The binder covered a surface of the 10 kDa chaperonin, from a marine sediment metagenome, made mostly of loops and short stretches of strand. Charged side chains were plentiful there, with prolines, glycines and a few hydrophobic residues among them.

Target sequence: MIEVKEKLMNIEPLEDRVVIKPLEEKVRPGGIIIPVEAKEKSMEGTVVAAGSGTRRLKVGDTVLYSKFVGTEVTYQDEDFLIMKESEVLAIIGSNNNGRK

The starting design was a helical minibinder of 94 residues: SIEMLIERVVGVIRELREEAPEKYKKTVDDAEILAVEAMRLYAGSMRKIVMEVARVLRNLIAQNKEDPELRKILIEVKKRVMRILDRRYRELNQ

All structures and binding outcomes described here were computed, and none was measured. Each step mutated the best design so far, called the baseline.

The first step combined Glu37Ile, Met51Phe and Asn59Gly. Binder Glu37 and Asn59 had hydrogen-bonded to the target backbone at Gly30 and Glu25, respectively, while Met51 lay against target Phe68. The predicted result was a large loss in affinity. No reliable pose emerged, perhaps because neither isoleucine nor glycine has a side chain that can hydrogen-bond.

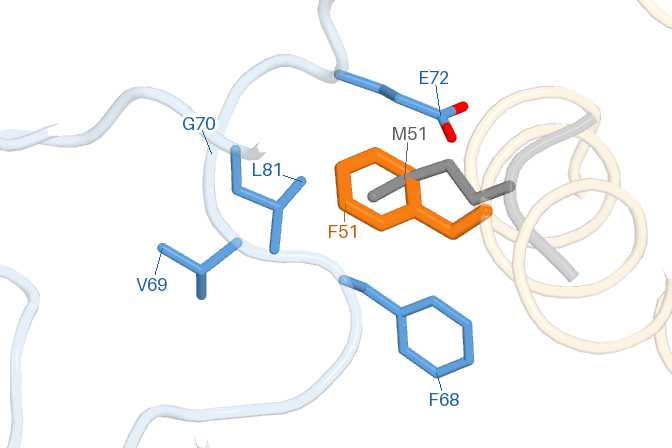
Met51Phe near target Phe68, Val69 and Glu72, with the old side chain gray, the new one orange and target residues blue. In every panel, a dashed line is a polar contact in that particular model; some don't hold up in repeat predictions, and the text doesn't count them.

Next came Asp30Leu and Arg58Glu. Binder Asp30 had rested on target Pro29, and Arg58 had formed salt bridges with target Glu72 and Asp79. Applied to the baseline, the pair strongly disfavored binding in the model. The binder could not be placed with confidence; a carboxylate facing those acids would plausibly be repelled.

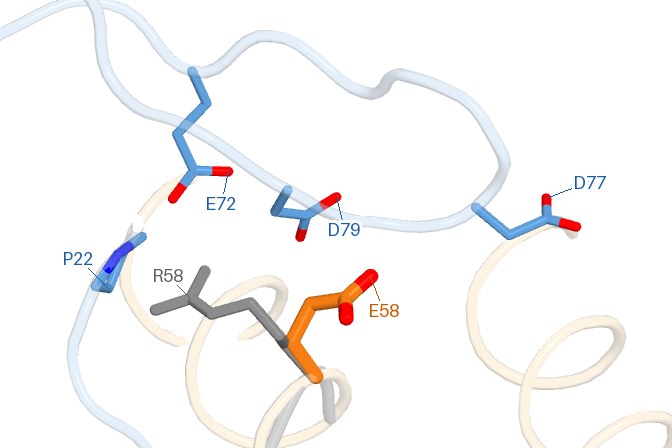
Arg58Glu, laid onto the earlier design's pose, near target Pro22, Glu72 and Asp79.

Glu52Asn and Asn59Lys replaced the binder's salt bridge partner for target Lys67 and the amide that bonded to the backbone of target Glu25. After these mutations, predicted affinity fell far below the baseline. The pose was uncertain. Asparagine lacks the charge to pair with lysine, and a long lysine may have fitted poorly where a short amide had met the backbone.

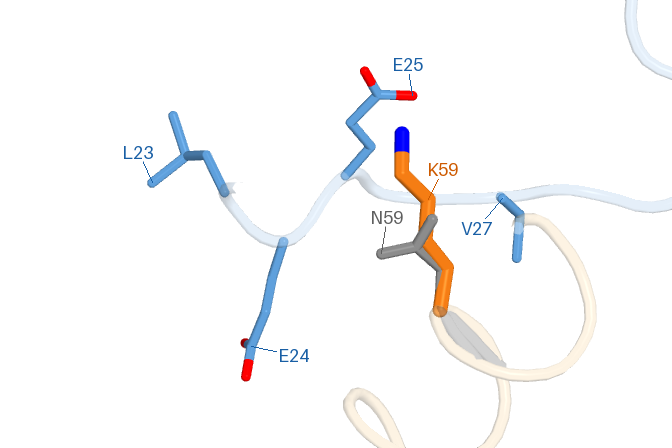
Asn59Lys, laid onto the earlier design's pose, near target Leu23, Glu24, Glu25 and Val27.

Arg87Glu and Tyr89Glu altered positions in the binder's fourth helix that had no steady contact with the target. When assessed, the variant outperformed the baseline in predicted binding and replaced it. Neither glutamate engaged the target, and binder Arg47 lost its hydrogen bond to the backbone of target Phe68, so the contacts did not explain the gain.

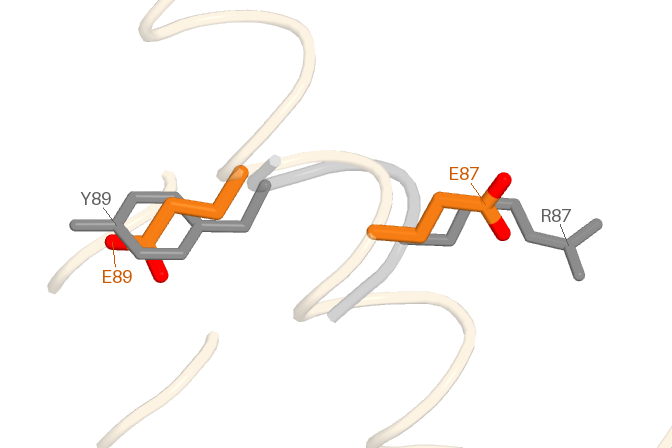
Arg87Glu and Tyr89Glu, with no target residue close enough to be drawn.

Arg55Trp, Arg58Phe and Ala62Asn followed, all in the third helix. The binder's arginines had paired with target Glu25 and Glu72, respectively, and Ala62 had sat against target Glu24. Against the target, this variant was predicted to perform far worse than the baseline. It had no dependable pose, possibly because aromatic rings could not replace the charge pairing.

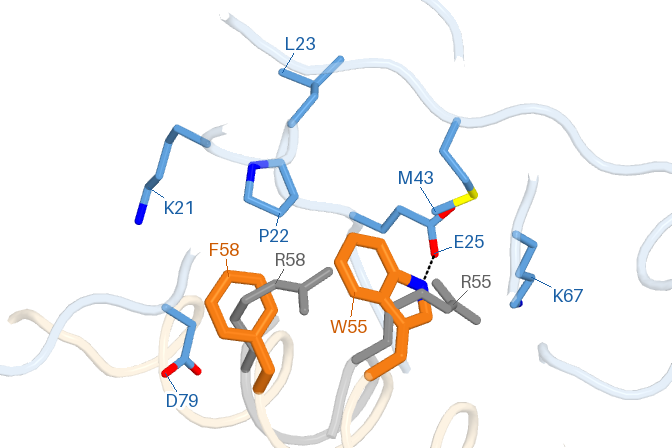
Arg55Trp and Arg58Phe near target Pro22, Glu25, Lys67 and Asp79.

Arg58Tyr and Ala62Gly revisited the binder residues that had leaned on target Pro22 and Asp79, and on Glu24, respectively. The calculations pointed to a steep drop in affinity. No convincing complex formed. Tyrosine removed a positive charge beside target acids and glycine tends to loosen a helix, so either could have contributed.

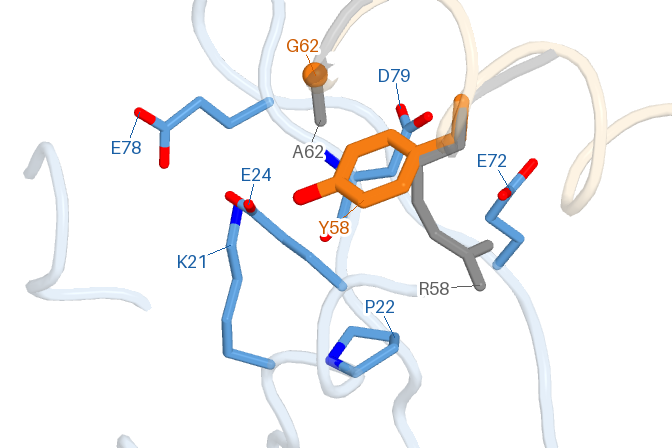
Arg58Tyr and Ala62Gly, laid onto the earlier design's pose, near target Pro22, Glu24, Glu72 and Asp79.

The next step joined Glu37Asp, Arg55Glu and Arg71Gln. Binder Glu37 and Arg71 had bonded to the target backbone at Gly30 and Asp77, while Arg55 paired with target Glu25 close to Lys67. Together the mutations weighed heavily against predicted binding. The pose was unresolved. Glutamate at 55 might have suited the target's lysine but would also have faced its Glu25, and aspartate at 37 may have been too short.

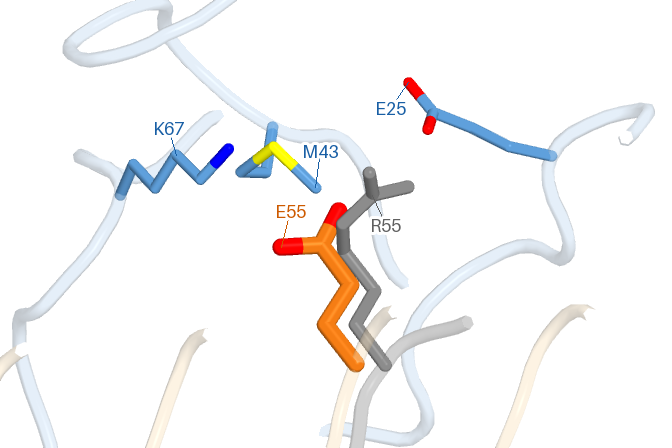
Arg55Glu near target Glu25, Met43 and Lys67.

Glu37Gln and Val56Lys changed the binder glutamate that met target Gly30 and Ile32, and a valine that only grazed target Val27. Afterward, the binder showed a large computed loss in affinity relative to the baseline. No trustworthy pose remained. Glutamine kept the length of glutamate, so the missing charge may have mattered, although the new lysine could equally have been responsible.

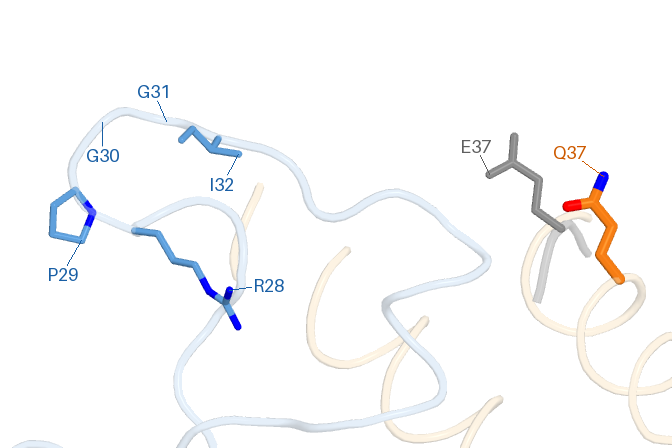
Glu37Gln near target Pro29, Gly30, Gly31 and Ile32.

Leu34His, Met51Leu and Gln63Glu came next. Binder Leu34 had covered target Val27, Arg28 and Pro29, Met51 had touched target Phe68, and Gln63 had bonded to the backbone of target Val27. The variant underperformed the baseline by a wide predicted margin. Its placement was unclear. Histidine is a more polar partner for valine and proline, and glutamate cannot donate a hydrogen bond as glutamine can; both were plausible costs.

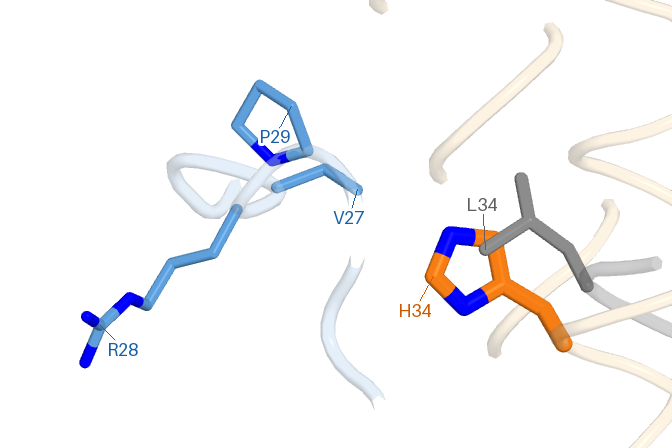
Leu34His near target Val27, Arg28 and Pro29.

Lys26Glu, Ala54Arg and Ile61Val were then tried together. Binder Lys26 and Ile61 had no lasting target contacts, and Ala54 just brushed target Glu72. This variant performed far better in the prediction and became the baseline. Arg54 lay against target Glu72 and Asp79 and formed a salt bridge with Glu72, while binder Arg58 shifted its own bridge from Glu72 to Asp79. Binder Lys79 paired with target Asp77, which lost its contacts with binder Arg71 and Ile75. Fuller pairing of this acidic patch was the likeliest explanation, since Glu26 and Val61 stayed clear of the target, but Ala54Arg was never tested alone.

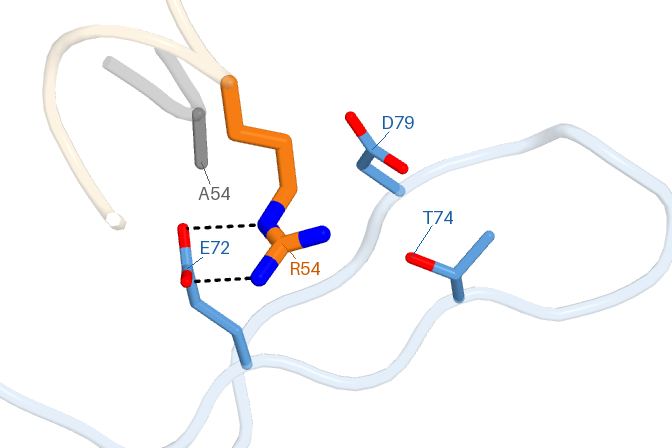
Ala54Arg near target Glu72, Thr74 and Asp79.

Asn59Tyr and Gln63Ile replaced the binder amides that had bonded to the target backbone at Glu25 and Val27. The modelled outcome was a large loss in affinity. Tyr59 lay on target Ile33 and Ile63 on target Val27, but the hydrogen bonds vanished, the pose shifted, and binder Asp30 and Ile33 left target Pro29. The amides had probably helped hold this loop in register.

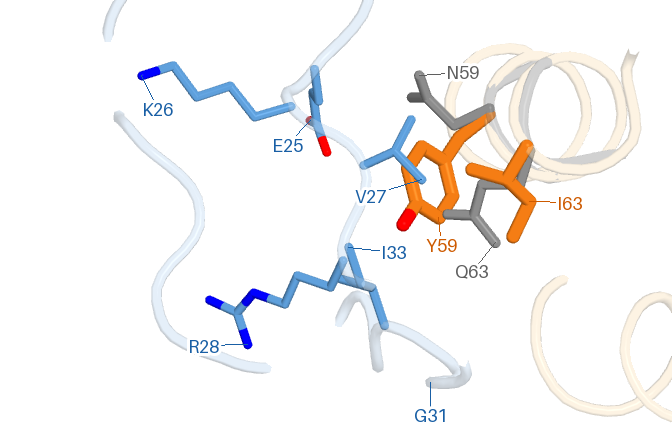
Asn59Tyr and Gln63Ile, with the old binder laid onto the new pose, near target Glu25, Val27 and Ile33.

Asp30Ala, Leu34Ile and Arg58Tyr formed the following step. The first two binder positions had lain along the target loop around Pro29, and Arg58 had paired with target Asp79. Applied to the baseline, the set was predicted to disfavor binding. Ala30 and Ile34 kept their contacts, with Ile34 also reaching target Ile32, and Tyr58 hydrogen-bonded to target Lys21 and Glu78. These additions apparently did not repay the lost salt bridge.

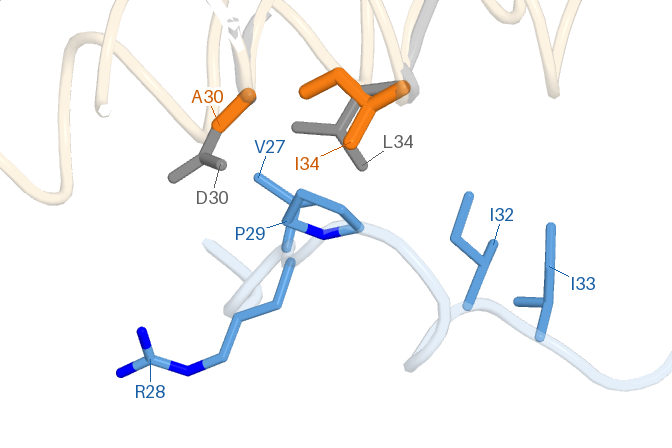
Leu34Ile and Asp30Ala near target Val27, Arg28, Pro29 and Ile32.

Arg47Leu and Asn59Arg exchanged binder side chains that had bonded to the target backbone at Gly70 and Glu25. After the exchange, expected affinity lay far beneath the baseline's. No firm pose was found. Leucine could not keep the first bond, and arginine, despite the target acids nearby, may have lacked the compact fit of asparagine.

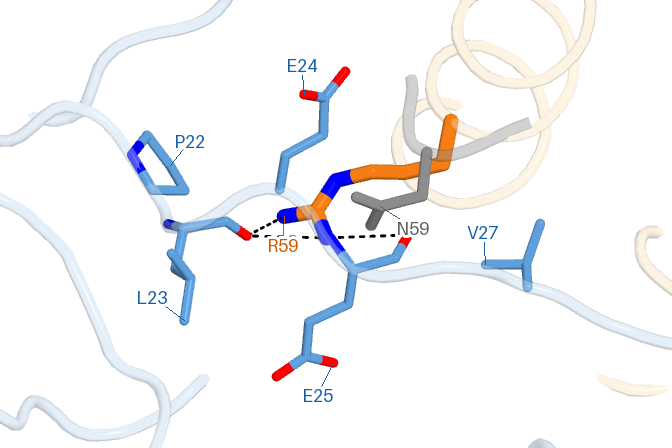
Asn59Arg near target Leu23, Glu24, Glu25 and Val27.

Leu34Ile appeared again, with Tyr42Val and Lys48Thr. Binder Leu34 had covered target Val27 through Pro29, Tyr42 had lain against target Lys39 and Phe68, and Lys48 had also touched Phe68. On assessment, the variant fell well short of the baseline in predicted binding. Ile34 and Thr48 retained their partners, whereas Val42 merely skimmed target Val36. Loss of the large ring was thus the most likely cause.

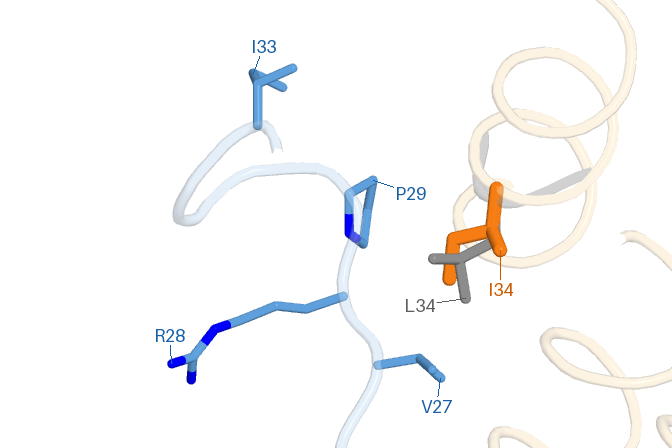
Leu34Ile near target Val27, Arg28 and Pro29.

Ile33Glu and Met51Phe changed a binder residue resting on target Pro29 and another touching target Phe68 and Glu72. Against the target, the variant was predicted to perform on par with the baseline, which was retained. Glu33 still met Pro29, and Phe51 added target Val69 to its neighbors. Both sites seemed tolerant, suggesting that Met51Phe had not driven the loss in the first step, although the baseline had since changed.

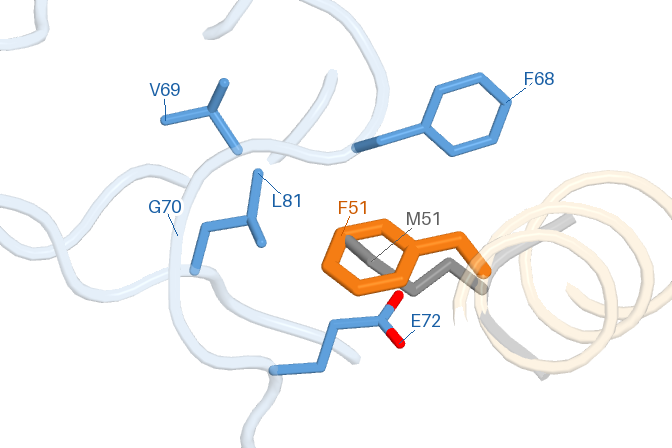
Met51Phe near target Phe68, Val69 and Glu72.

Arg58Gln and Lys79Ala neutralized the binder's salt bridge partners for target Asp79 and Asp77, respectively. The prediction was a loss in affinity. Gln58 still touched target Asp79 and bonded to the backbone of Asp77, while Ala79 made no steady contact. Binder Arg47 gained a bridge to target Glu72, but this seemed insufficient to offset the missing charges.

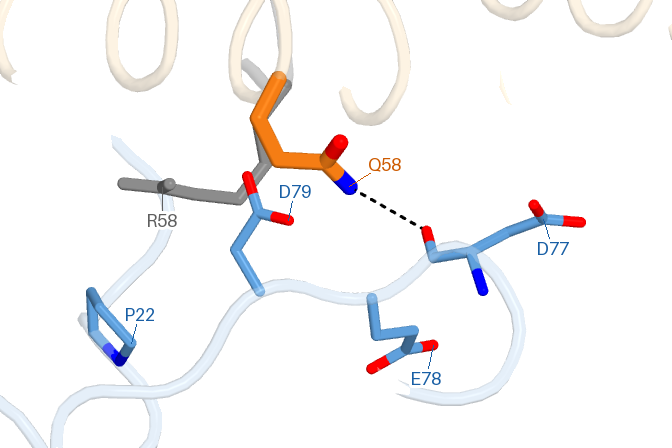
Arg58Gln near target Pro22, Asp77 and Asp79.

The best design carried Lys26Glu, Ala54Arg, Ile61Val, Arg87Glu and Tyr89Glu. It had a confidently modelled interface and was predicted to bind far better than the start.

Final sequence: SIEMLIERVVGVIRELREEAPEKYKETVDDAEILAVEAMRLYAGSMRKIVMEVRRVLRNLVAQNKEDPELRKILIEVKKRVMRILDERERELNQ

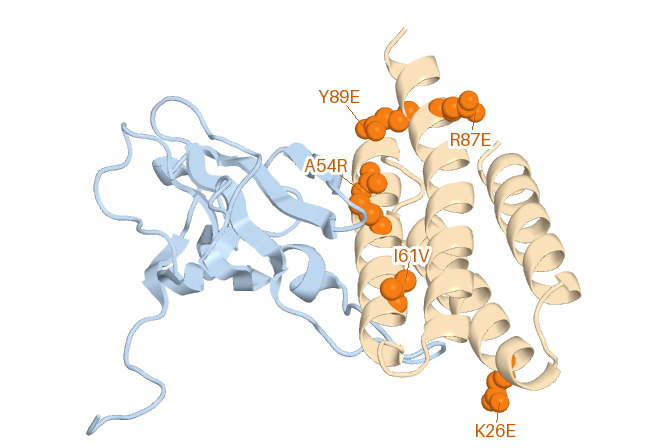
The whole final complex, with the target pale blue, the binder pale orange and side chains that differ from the start as orange spheres.

Because mutations always came in groups, the role of each position remained an inference. The predictions favored long, positive side chains facing the target's acids: binder Arg54, Arg58, Lys78 and Lys79 over target Glu72, Asp77 and Asp79, and binder Arg55 opposite target Glu25. Target Lys67 was matched by binder Glu52. Along the target loop from Glu25 to Gly30, they favored polar groups that reached the backbone, namely binder Glu37, Asn59 and Gln63, with a hydrophobic residue at 34. Target Phe68 appeared to suit a large ring at binder position 42 and methionine or phenylalanine at 51. The changes to avoid, by these predictions, were neutralizing or reversing the charge at 55 or 58, shrinking Tyr42, and replacing the backbone-binding side chains, even with close chemical relatives.